# Substitutions in a nanobody modelled against a sigma-70 family factor

The site posed a problem of mixed chemistry. Its mostly helical surface placed leucine and valine side chains beside charged ones, so a binder had to cover the nonpolar patches without leaving buried charges unpaired. The target was an RNA polymerase sigma factor of the sigma-70 family from Micromonosporaceae, possibly a single domain of it, and the binder was a 126-residue nanobody. No binding was measured; every structure and outcome here was computed.

Target sequence: MVTADAADPHSRPRFEEQQALTDLLAGLSDERREAFVVTQVLGLSYAEAAEVCECPVGTIRSRVARAREDLVTAMSHPAARVS

Starting nanobody: QVQLVESGGGLVQAGDSLRLSCAASGRTDSIAGMAWFRQAPGKEREFVAAIILSRGSTYYADSVRGRFTISKDNAKNTVNLRMNSLKSEDTAIYYCAASWLRSRALIRLPRAYQYWGQGTQVTVSS

In silico complex, binder last:
Amino acid sequence: MVTADAADPHSRPRFEEQQALTDLLAGLSDERREAFVVTQVLGLSYAEAAEVCECPVGTIRSRVARAREDLVTAMSHPAARVS
Amino acid sequence: QVQLVESGGGLVQAGDSLRLSCAASGRTDSIAGMAWFRQAPGKEREFVAAIILSRGSTYYADSVRGRFTISKDNAKNTVNLRMNSLKSEDTAIYYCAASWLRSRALIRLPRAYQYWGQGTQVTVSS
């Protein structure tokens, strides 16, 4: 008798998309990456981020804006190297 | 792209010492902090110790301060945890973690760490 209980390999959330974000974030400058992660990934307000990063709120706002620009650029050139 | 490998766990008697090591490989130039966390059965993962790599600043949970020492090997991307005066309450899986973040306010939070090892078991018998 042939067993036929092989599970249908339904798709799972693709972790390649999470790894792609991680790779892109690793390419940012230290300050921009930190500001982006604490606000956009960890969910701190800009005021809270300013406190933990020990910089003015305006600096957090500009670092996040620059991080977004860097990420858009990196997504437009996915073969770009990060070293 | 950053891999963390823990070693040094084992079974010891109360009062003994152990040294855990965590080797980081891959794209490690973005790593700003490394830490040890632990998780006992039925409990939440808890902070043990952390080091900010650029300055060498160290931070400890109250429960281990004075008994545990975190240090960085200057020649390697390796962080060690020397554990002295071990107690049965120290029994747990110990995890190495690495973070992009330099903020000491966040260094105790597991959510602040982007890379995790698979863990090494430490068991302290009385």

Residues were numbered sequentially along each chain, rather than by an antibody scheme. The starting interface came mainly from the binder's CDR3 loop, where W100, L101 and L106 covered nonpolar surface and R102 paired with the target's E31 and E34. Substitutions were always in the binder, and each mutant was made from and compared with the best design so far.

## 1. S30T and R55G

Here S30T and R55G kept predicted binding steady. In CDR1, S30 had grazed the target's R33, whereas threonine rested against target A26. Position 55, in CDR2, made no lasting contact as either residue. Binder R104 gained a salt bridge to target E54, while binder Y115 lost contact with target T22. The starting design was retained.

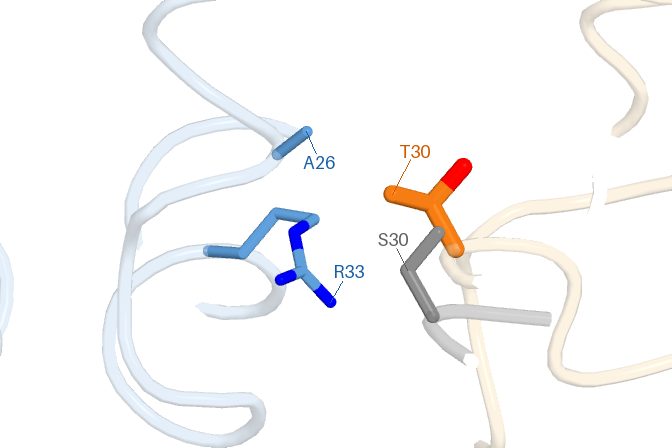
S30T near target A26 and R33, with the old side chain in gray, the new one in orange and target residues in blue. Only one of the repeated predictions is pictured each time, with dashes for its possible hydrogen bonds; a bond that most other predictions lack is treated as absent in the text.

## 2. S103Q

When S103Q was introduced, predicted binding improved. In CDR3, serine had touched the target's V52 and hydrogen-bonded to its backbone, while its own backbone bonded to target E34. Glutamine hydrogen-bonded to E34 and lay against E34, V52 and C53, suggesting that a longer polar side chain filled this space better. Binder L106 also reached target L42, although binder R102 lost its backbone hydrogen bond to E34. S103Q was carried forward.

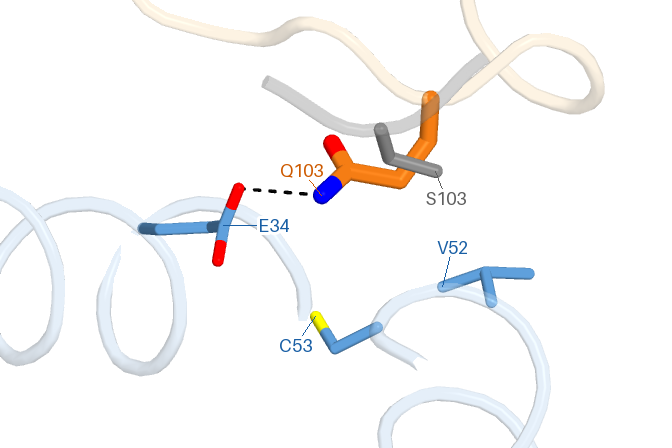
S103Q with target E34, V52 and C53.

## 3. L101Y and L106I

For predicted binding, L101Y with L106I was strongly detrimental. In CDR3, L101 had nestled against the target's E34, V37 and V38, and L106 against V38 and L42. The mutant could not be placed reliably on the target. Either a bulky phenol or altered branching might have spoiled the nonpolar fit, and both substitutions were discarded.

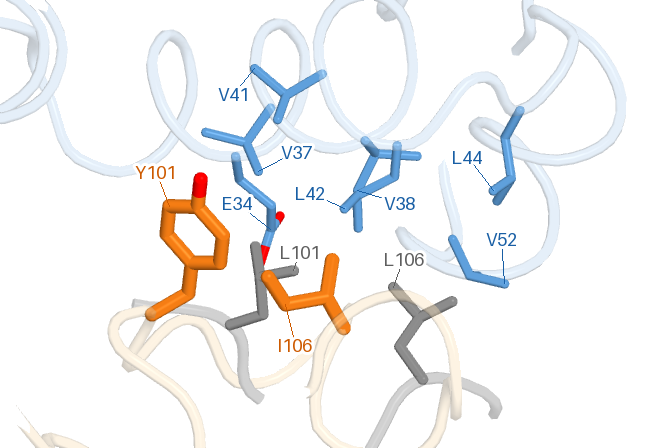
L101Y and L106I with target E34, V37, V38, V41, L42, L44 and V52.

## 4. A105P and R111S

A105P with R111S yielded a binder predicted to grip the target far less firmly. In CDR3, A105 had only brushed the target's V52, while R111 had hydrogen-bonded to the backbone of target V41 and leaned on L42. No dependable complex emerged. Proline may have distorted the loop, or serine may have been too short to cover L42. Neither was kept.

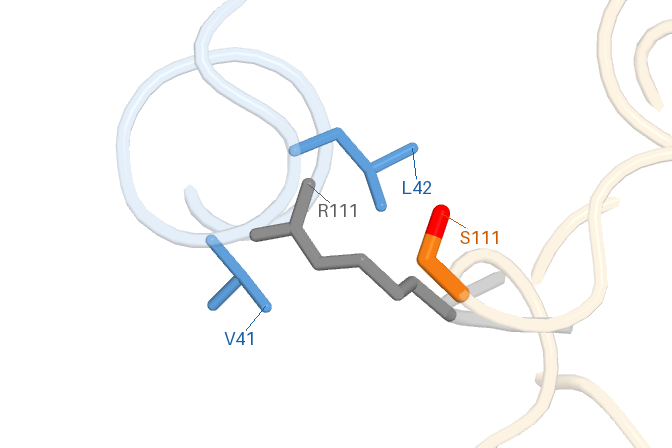
R111S with target V41 and L42.

## 5. S30D and L101W

The combined S30D and L101W change severely hurt predicted binding and left the binder's position uncertain. Tryptophan plausibly crowded the space that L101 had occupied beside the target's E34, V37 and V38. Aspartate, however, also added a charge where S30 had skimmed target R33, so the cause was unresolved. The pair was dropped.

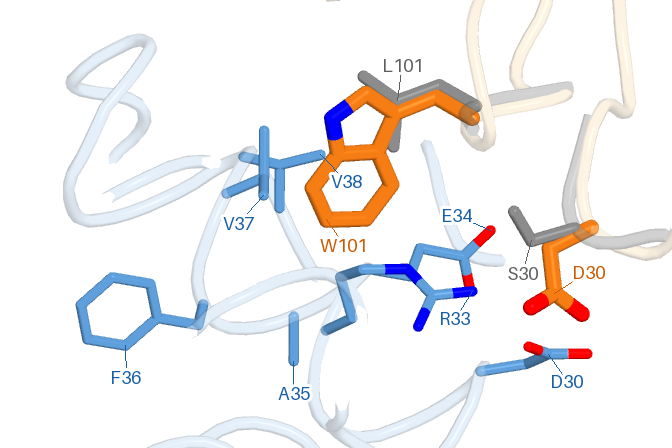
L101W and S30D laid onto the earlier design's pose, with target D30, R33, E34, A35, F36, V37 and V38.

## 6. R102S and Q103S

Here R102S and Q103S sharply lowered predicted binding. These CDR3 neighbours had both engaged the target's E34, R102 through a salt bridge and Q103 through a hydrogen bond. The mutant had no credible docked arrangement, perhaps because short, neutral serines served the carboxylate poorly. Arginine and glutamine were retained.

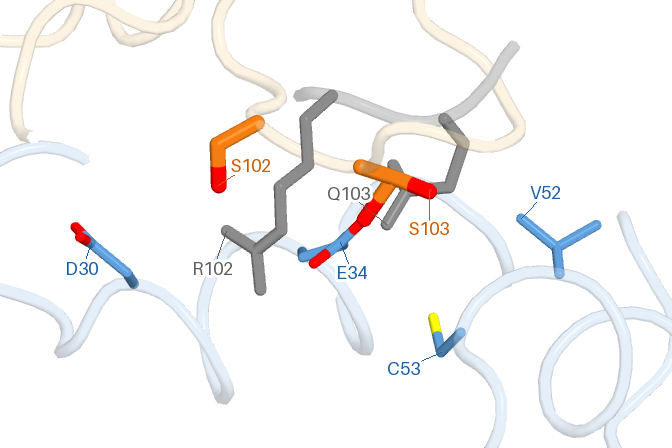
R102S and Q103S with target D30, E34, V52 and C53.

## 7. G33A and Q103S

When G33A and Q103S were introduced, predicted binding declined steeply. Binder position 33, in CDR1, made no persistent contact before or after. Serine at 103 only grazed the target's E34 and V52, losing glutamine's hydrogen bond and its contact with C53. This fitted the earlier preference for glutamine, although alanine could also have altered CDR1. The mutant was set aside.

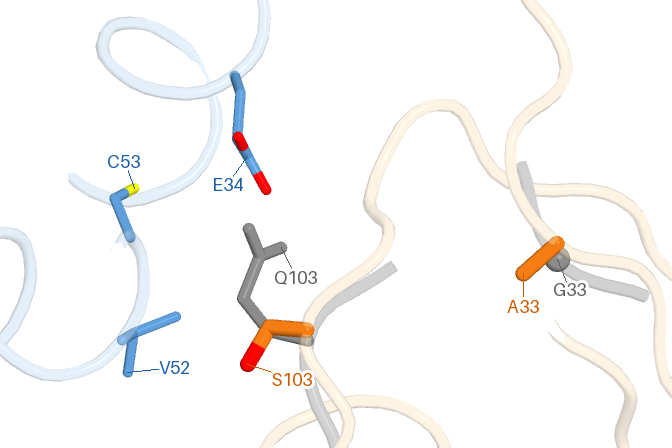
Q103S and G33A with target E34, V52 and C53.

## 8. A32K and P110A

For predicted binding, A32K with P110A was beneficial. In CDR1, A32 had made no stable contact, whereas lysine reached the target's D30, lay against it and formed a salt bridge. Position 110, in CDR3, had no regular partner in either form. The new charge pair was a plausible explanation, but P110A might have contributed through loop flexibility. Both were carried forward.

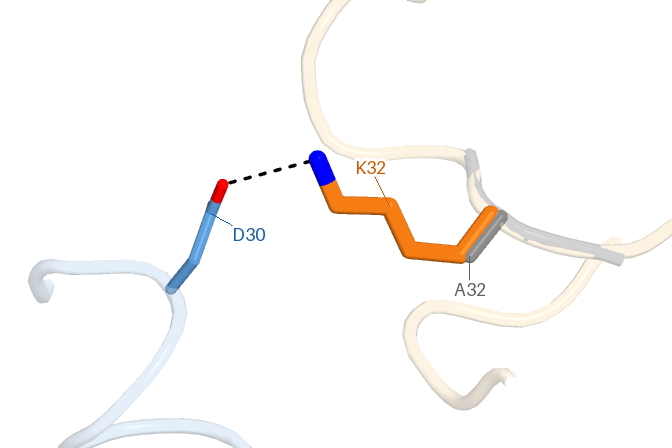
A32K with target D30.

## 9. L101F

L101F yielded a binder predicted to hold the target less firmly. Phenylalanine preserved leucine's contacts with the target's E34, V37 and V38 and added L42, but binder K32 no longer rested against target D30. The rigid ring may have shifted the fit, so that touching more of the target brought no advantage. Leucine was retained.

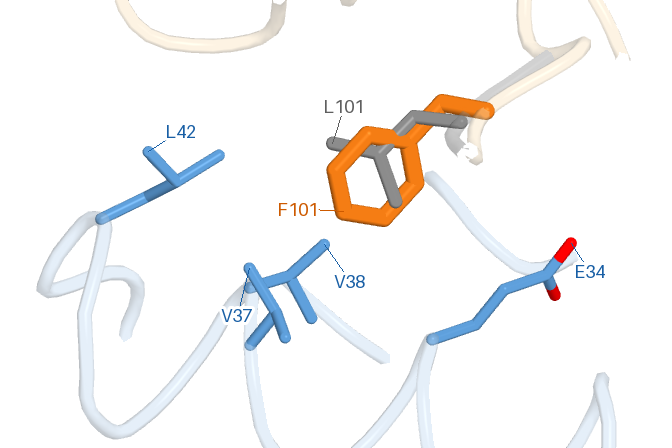
L101F with target E34, V37, V38 and L42.

## 10. R111Y and Y115F

The combined R111Y and Y115F change was neutral for predicted binding. Tyrosine at 111 gave up arginine's hydrogen bond to the backbone of target V41 but still covered L42. At 115, also in CDR3, phenylalanine met target T22 as tyrosine had. Nonpolar contact therefore appeared to matter more than the polar groups removed. The best design so far was unchanged.

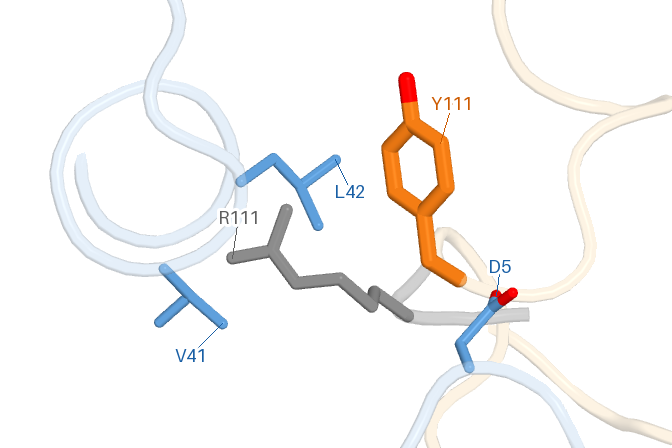
R111Y with target D5, V41 and L42.

## 11. L106Y and R111Y

Here L106Y and R111Y greatly lowered predicted binding, and no reliable pose was found. Both original side chains had touched the target's L42. Since R111Y had been tolerated alongside Y115F, the likelier cause was tyrosine at 106, or crowding between the two new rings. Neither substitution was adopted.

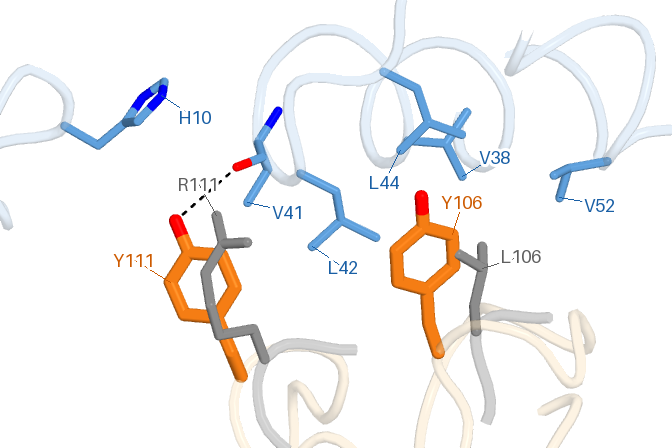
L106Y and R111Y with target H10, V38, V41, L42, L44 and V52.

## 12. Q103N and L106R

When Q103N and L106R were introduced, predicted binding fell sharply and the complex became ill-defined. Asparagine shortened the amide side chain that had spanned the target's E34, V52 and C53. Arginine placed a charge where leucine had met the nonpolar target L42. Either could have been responsible, and both were discarded.

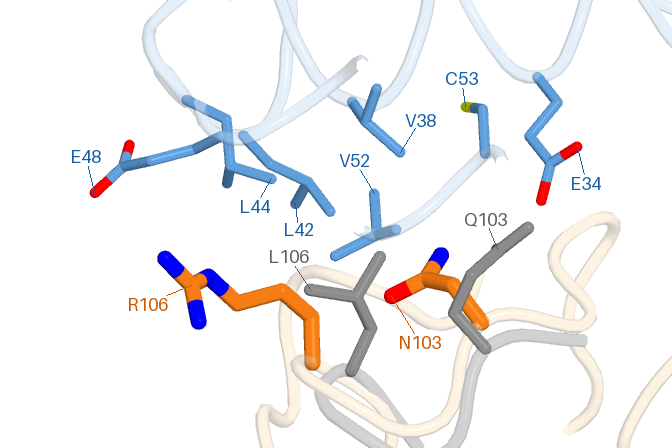
Q103N and L106R with target E34, V38, L42, L44, E48, V52 and C53.

## 13. K32S and R111L

For predicted binding, K32S with R111L was highly detrimental, leaving no trustworthy pose. Serine removed the charge that had paired with the target's D30. Leucine could not reproduce arginine's hydrogen bond to target V41, but tyrosine had managed without it. The lost salt bridge, or leucine's shorter reach toward target L42, thus seemed more likely to matter. The pair was dropped.

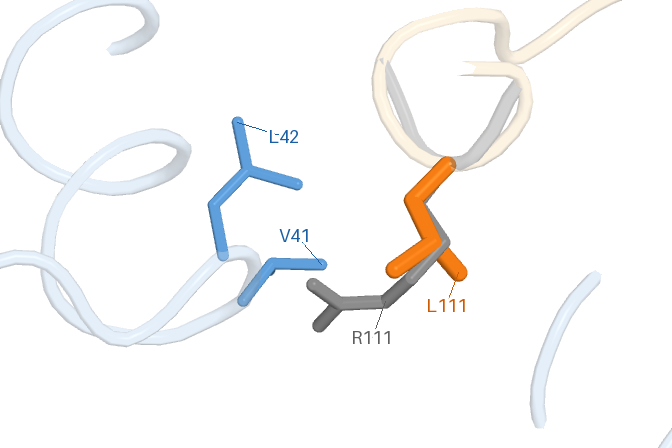
R111L laid onto the earlier design's pose, with target V41 and L42.

## 14. W100Q and A105L

W100Q with A105L yielded a binder predicted to grip the target less firmly. In CDR3, tryptophan had covered the target's T22, L25, A26, R33 and V37; glutamine only touched R33 and hydrogen-bonded to the T22 backbone. Leucine at 105 made fuller contact with target V52 than alanine had.

Elsewhere, binder S30 gained contact with target A26, binder Q114 with target T22, and binder R102 bridged to target E31. These gains apparently did not offset the lost aromatic surface, although the two substitutions were not separated. Neither was kept.

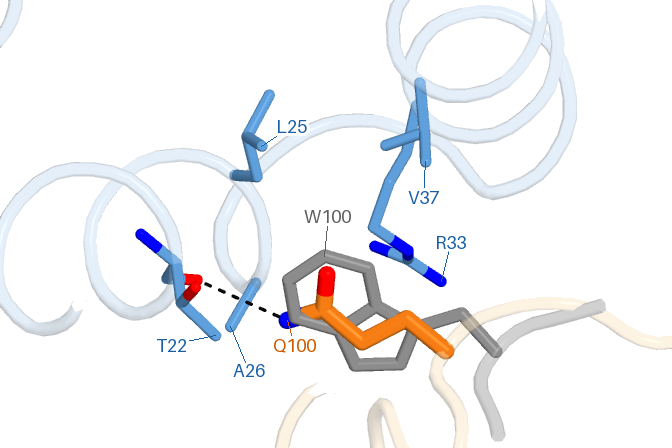
W100Q with target T22, L25, A26, R33 and V37.

## 15. R102K

The R102K change was neutral for predicted binding. Lysine maintained the salt bridge to the target's E34, although the binder shifted on the target. This suggested that the positive charge mattered more than which side chain supplied it. Arginine stayed in place.

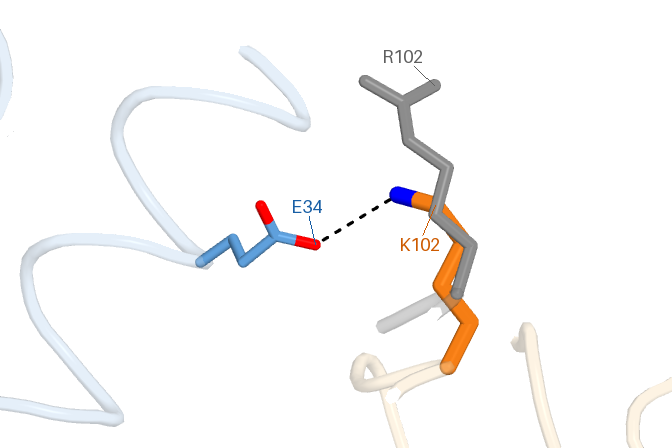
R102K with target E34.

## 16. K32A and Q103S

Here K32A and Q103S lowered predicted binding substantially. Alanine lost the salt bridge to the target's D30. Serine resumed its original hydrogen bonds with target E34 and V52 but did not reach C53. Binder R102 regained its backbone bond to E34, binder R104 paired with target E54, and binder L106 touched target V38, yet these did not compensate.

The mutant differed from the start only by P110A, which suggested that P110A alone could not supply the earlier gains. K32 and Q103 were retained.

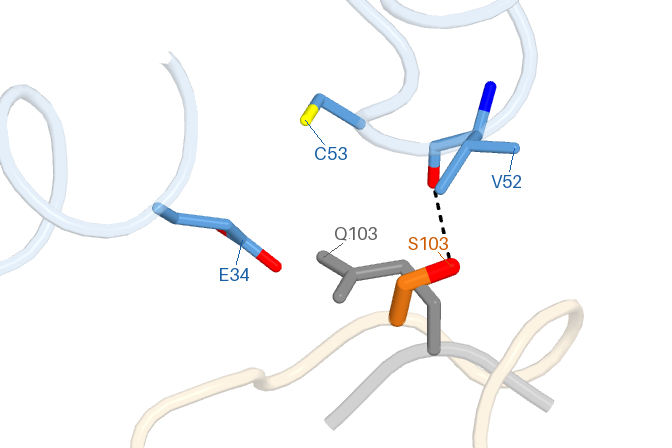
Q103S with target E34, V52 and C53.

## 17. L101Y

When L101Y was introduced alone, predicted binding declined severely, and the binder could not be positioned with confidence. Tyrosine was therefore sufficient to disrupt the modelled interface without L106I. Together with the phenylalanine and tryptophan mutants, this implied that the space beside the target's E34, V37 and V38 suited leucine better than an aromatic ring. L101 was kept.

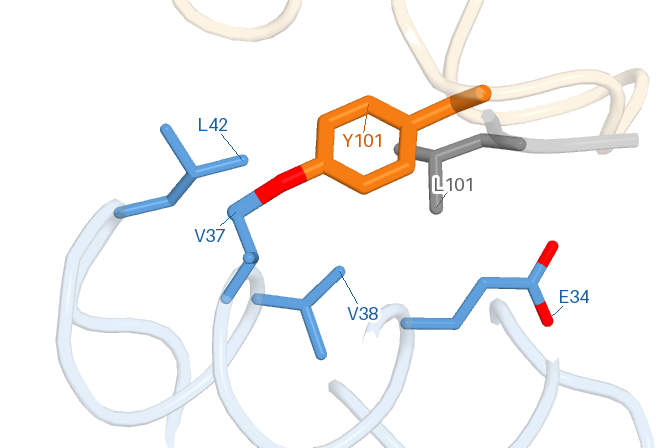
L101Y with target E34, V37, V38 and L42.

## 18. R27K

For predicted binding, R27K was neutral. In CDR1, arginine had hydrogen-bonded to the backbone of the target's A26, whereas lysine made no lasting contact. That bond evidently contributed little, and the best design so far was unchanged.

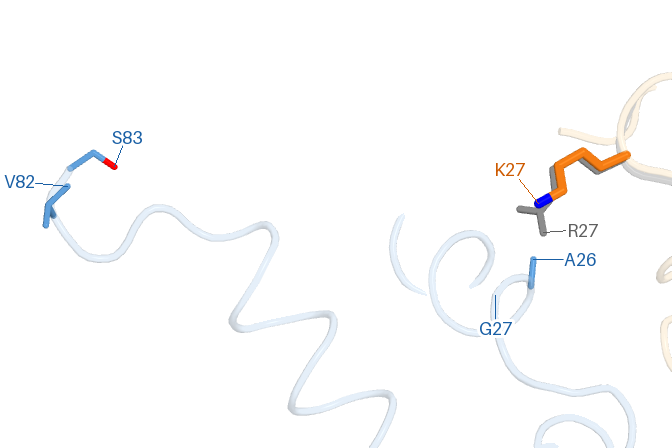
R27K with target A26, G27, V82 and S83.

## 19. R27W and W100F

R27W with W100F yielded a binder predicted to grip the target more firmly. Tryptophan at 27 lost the hydrogen bond to the target's A26 and found no consistent partner. Phenylalanine at 100 still covered target T22, L25, A26 and R33, though not V37, and binder S30 gained contact with A26. The smaller ring may have let CDR1 settle closer, but the contacts did not clearly explain the gain or assign it to either substitution. Both were carried forward.

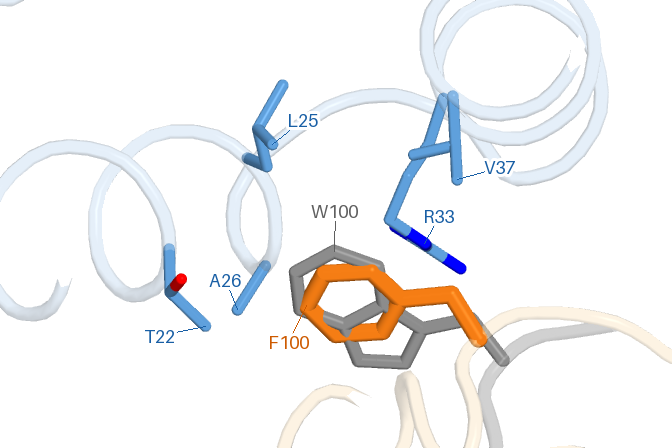
W100F with target T22, L25, A26, R33 and V37.

## The resulting design

Mutant 19 was the best design overall and carried R27W, A32K, W100F, S103Q and P110A. Its interface was modelled with confidence, and its predicted binding was far better than that of the start.

Final nanobody: QVQLVESGGGLVQAGDSLRLSCAASGWTDSIKGMAWFRQAPGKEREFVAAIILSRGSTYYADSVRGRFTISKDNAKNTVNLRMNSLKSEDTAIYYCAASFLRQRALIRLARAYQYWGQGTQVTVSS

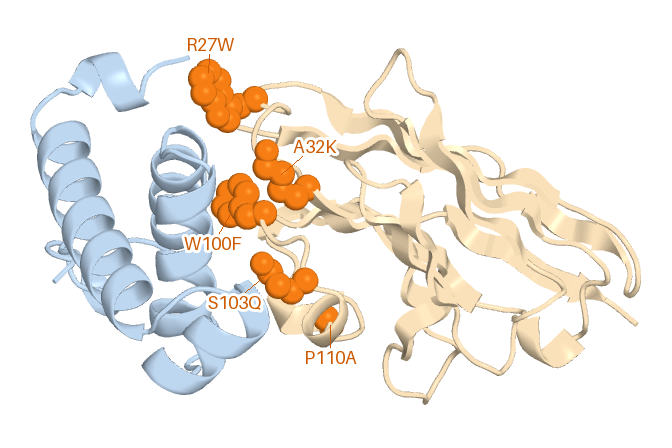
The whole final complex, with the target in pale blue, the binder in pale orange and side chains that differ from the start as orange spheres.

## What the predictions favored

The predictions favored a nonpolar CDR3 surface with a specific shape. Binder position 100 suited an aromatic ring over the target's T22, L25, A26 and R33, while 101 suited leucine against target E34, V37 and V38. Leucine at binder 106 covered target L42, and every replacement tried there fared badly, although none was tested alone. Arginine or tyrosine at binder 111 also served L42, and tyrosine or phenylalanine at 115 served target T22.

The target's acidic residues called for long polar partners. The favored binder residues were arginine or lysine at 102 and glutamine at 103, both directed at target E34, with the glutamine also reaching V52. Lysine at binder 32 paired with target D30, despite lying near the like charge of target R33.

The clearest things to avoid were aromatic rings at binder 101 and a return to serine at 103. Combinations that removed the positive charge at 32 or 102, or the ring at 100, were also disfavored. Additional contacts did not by themselves improve predicted binding, and they were a poor exchange for these central interactions.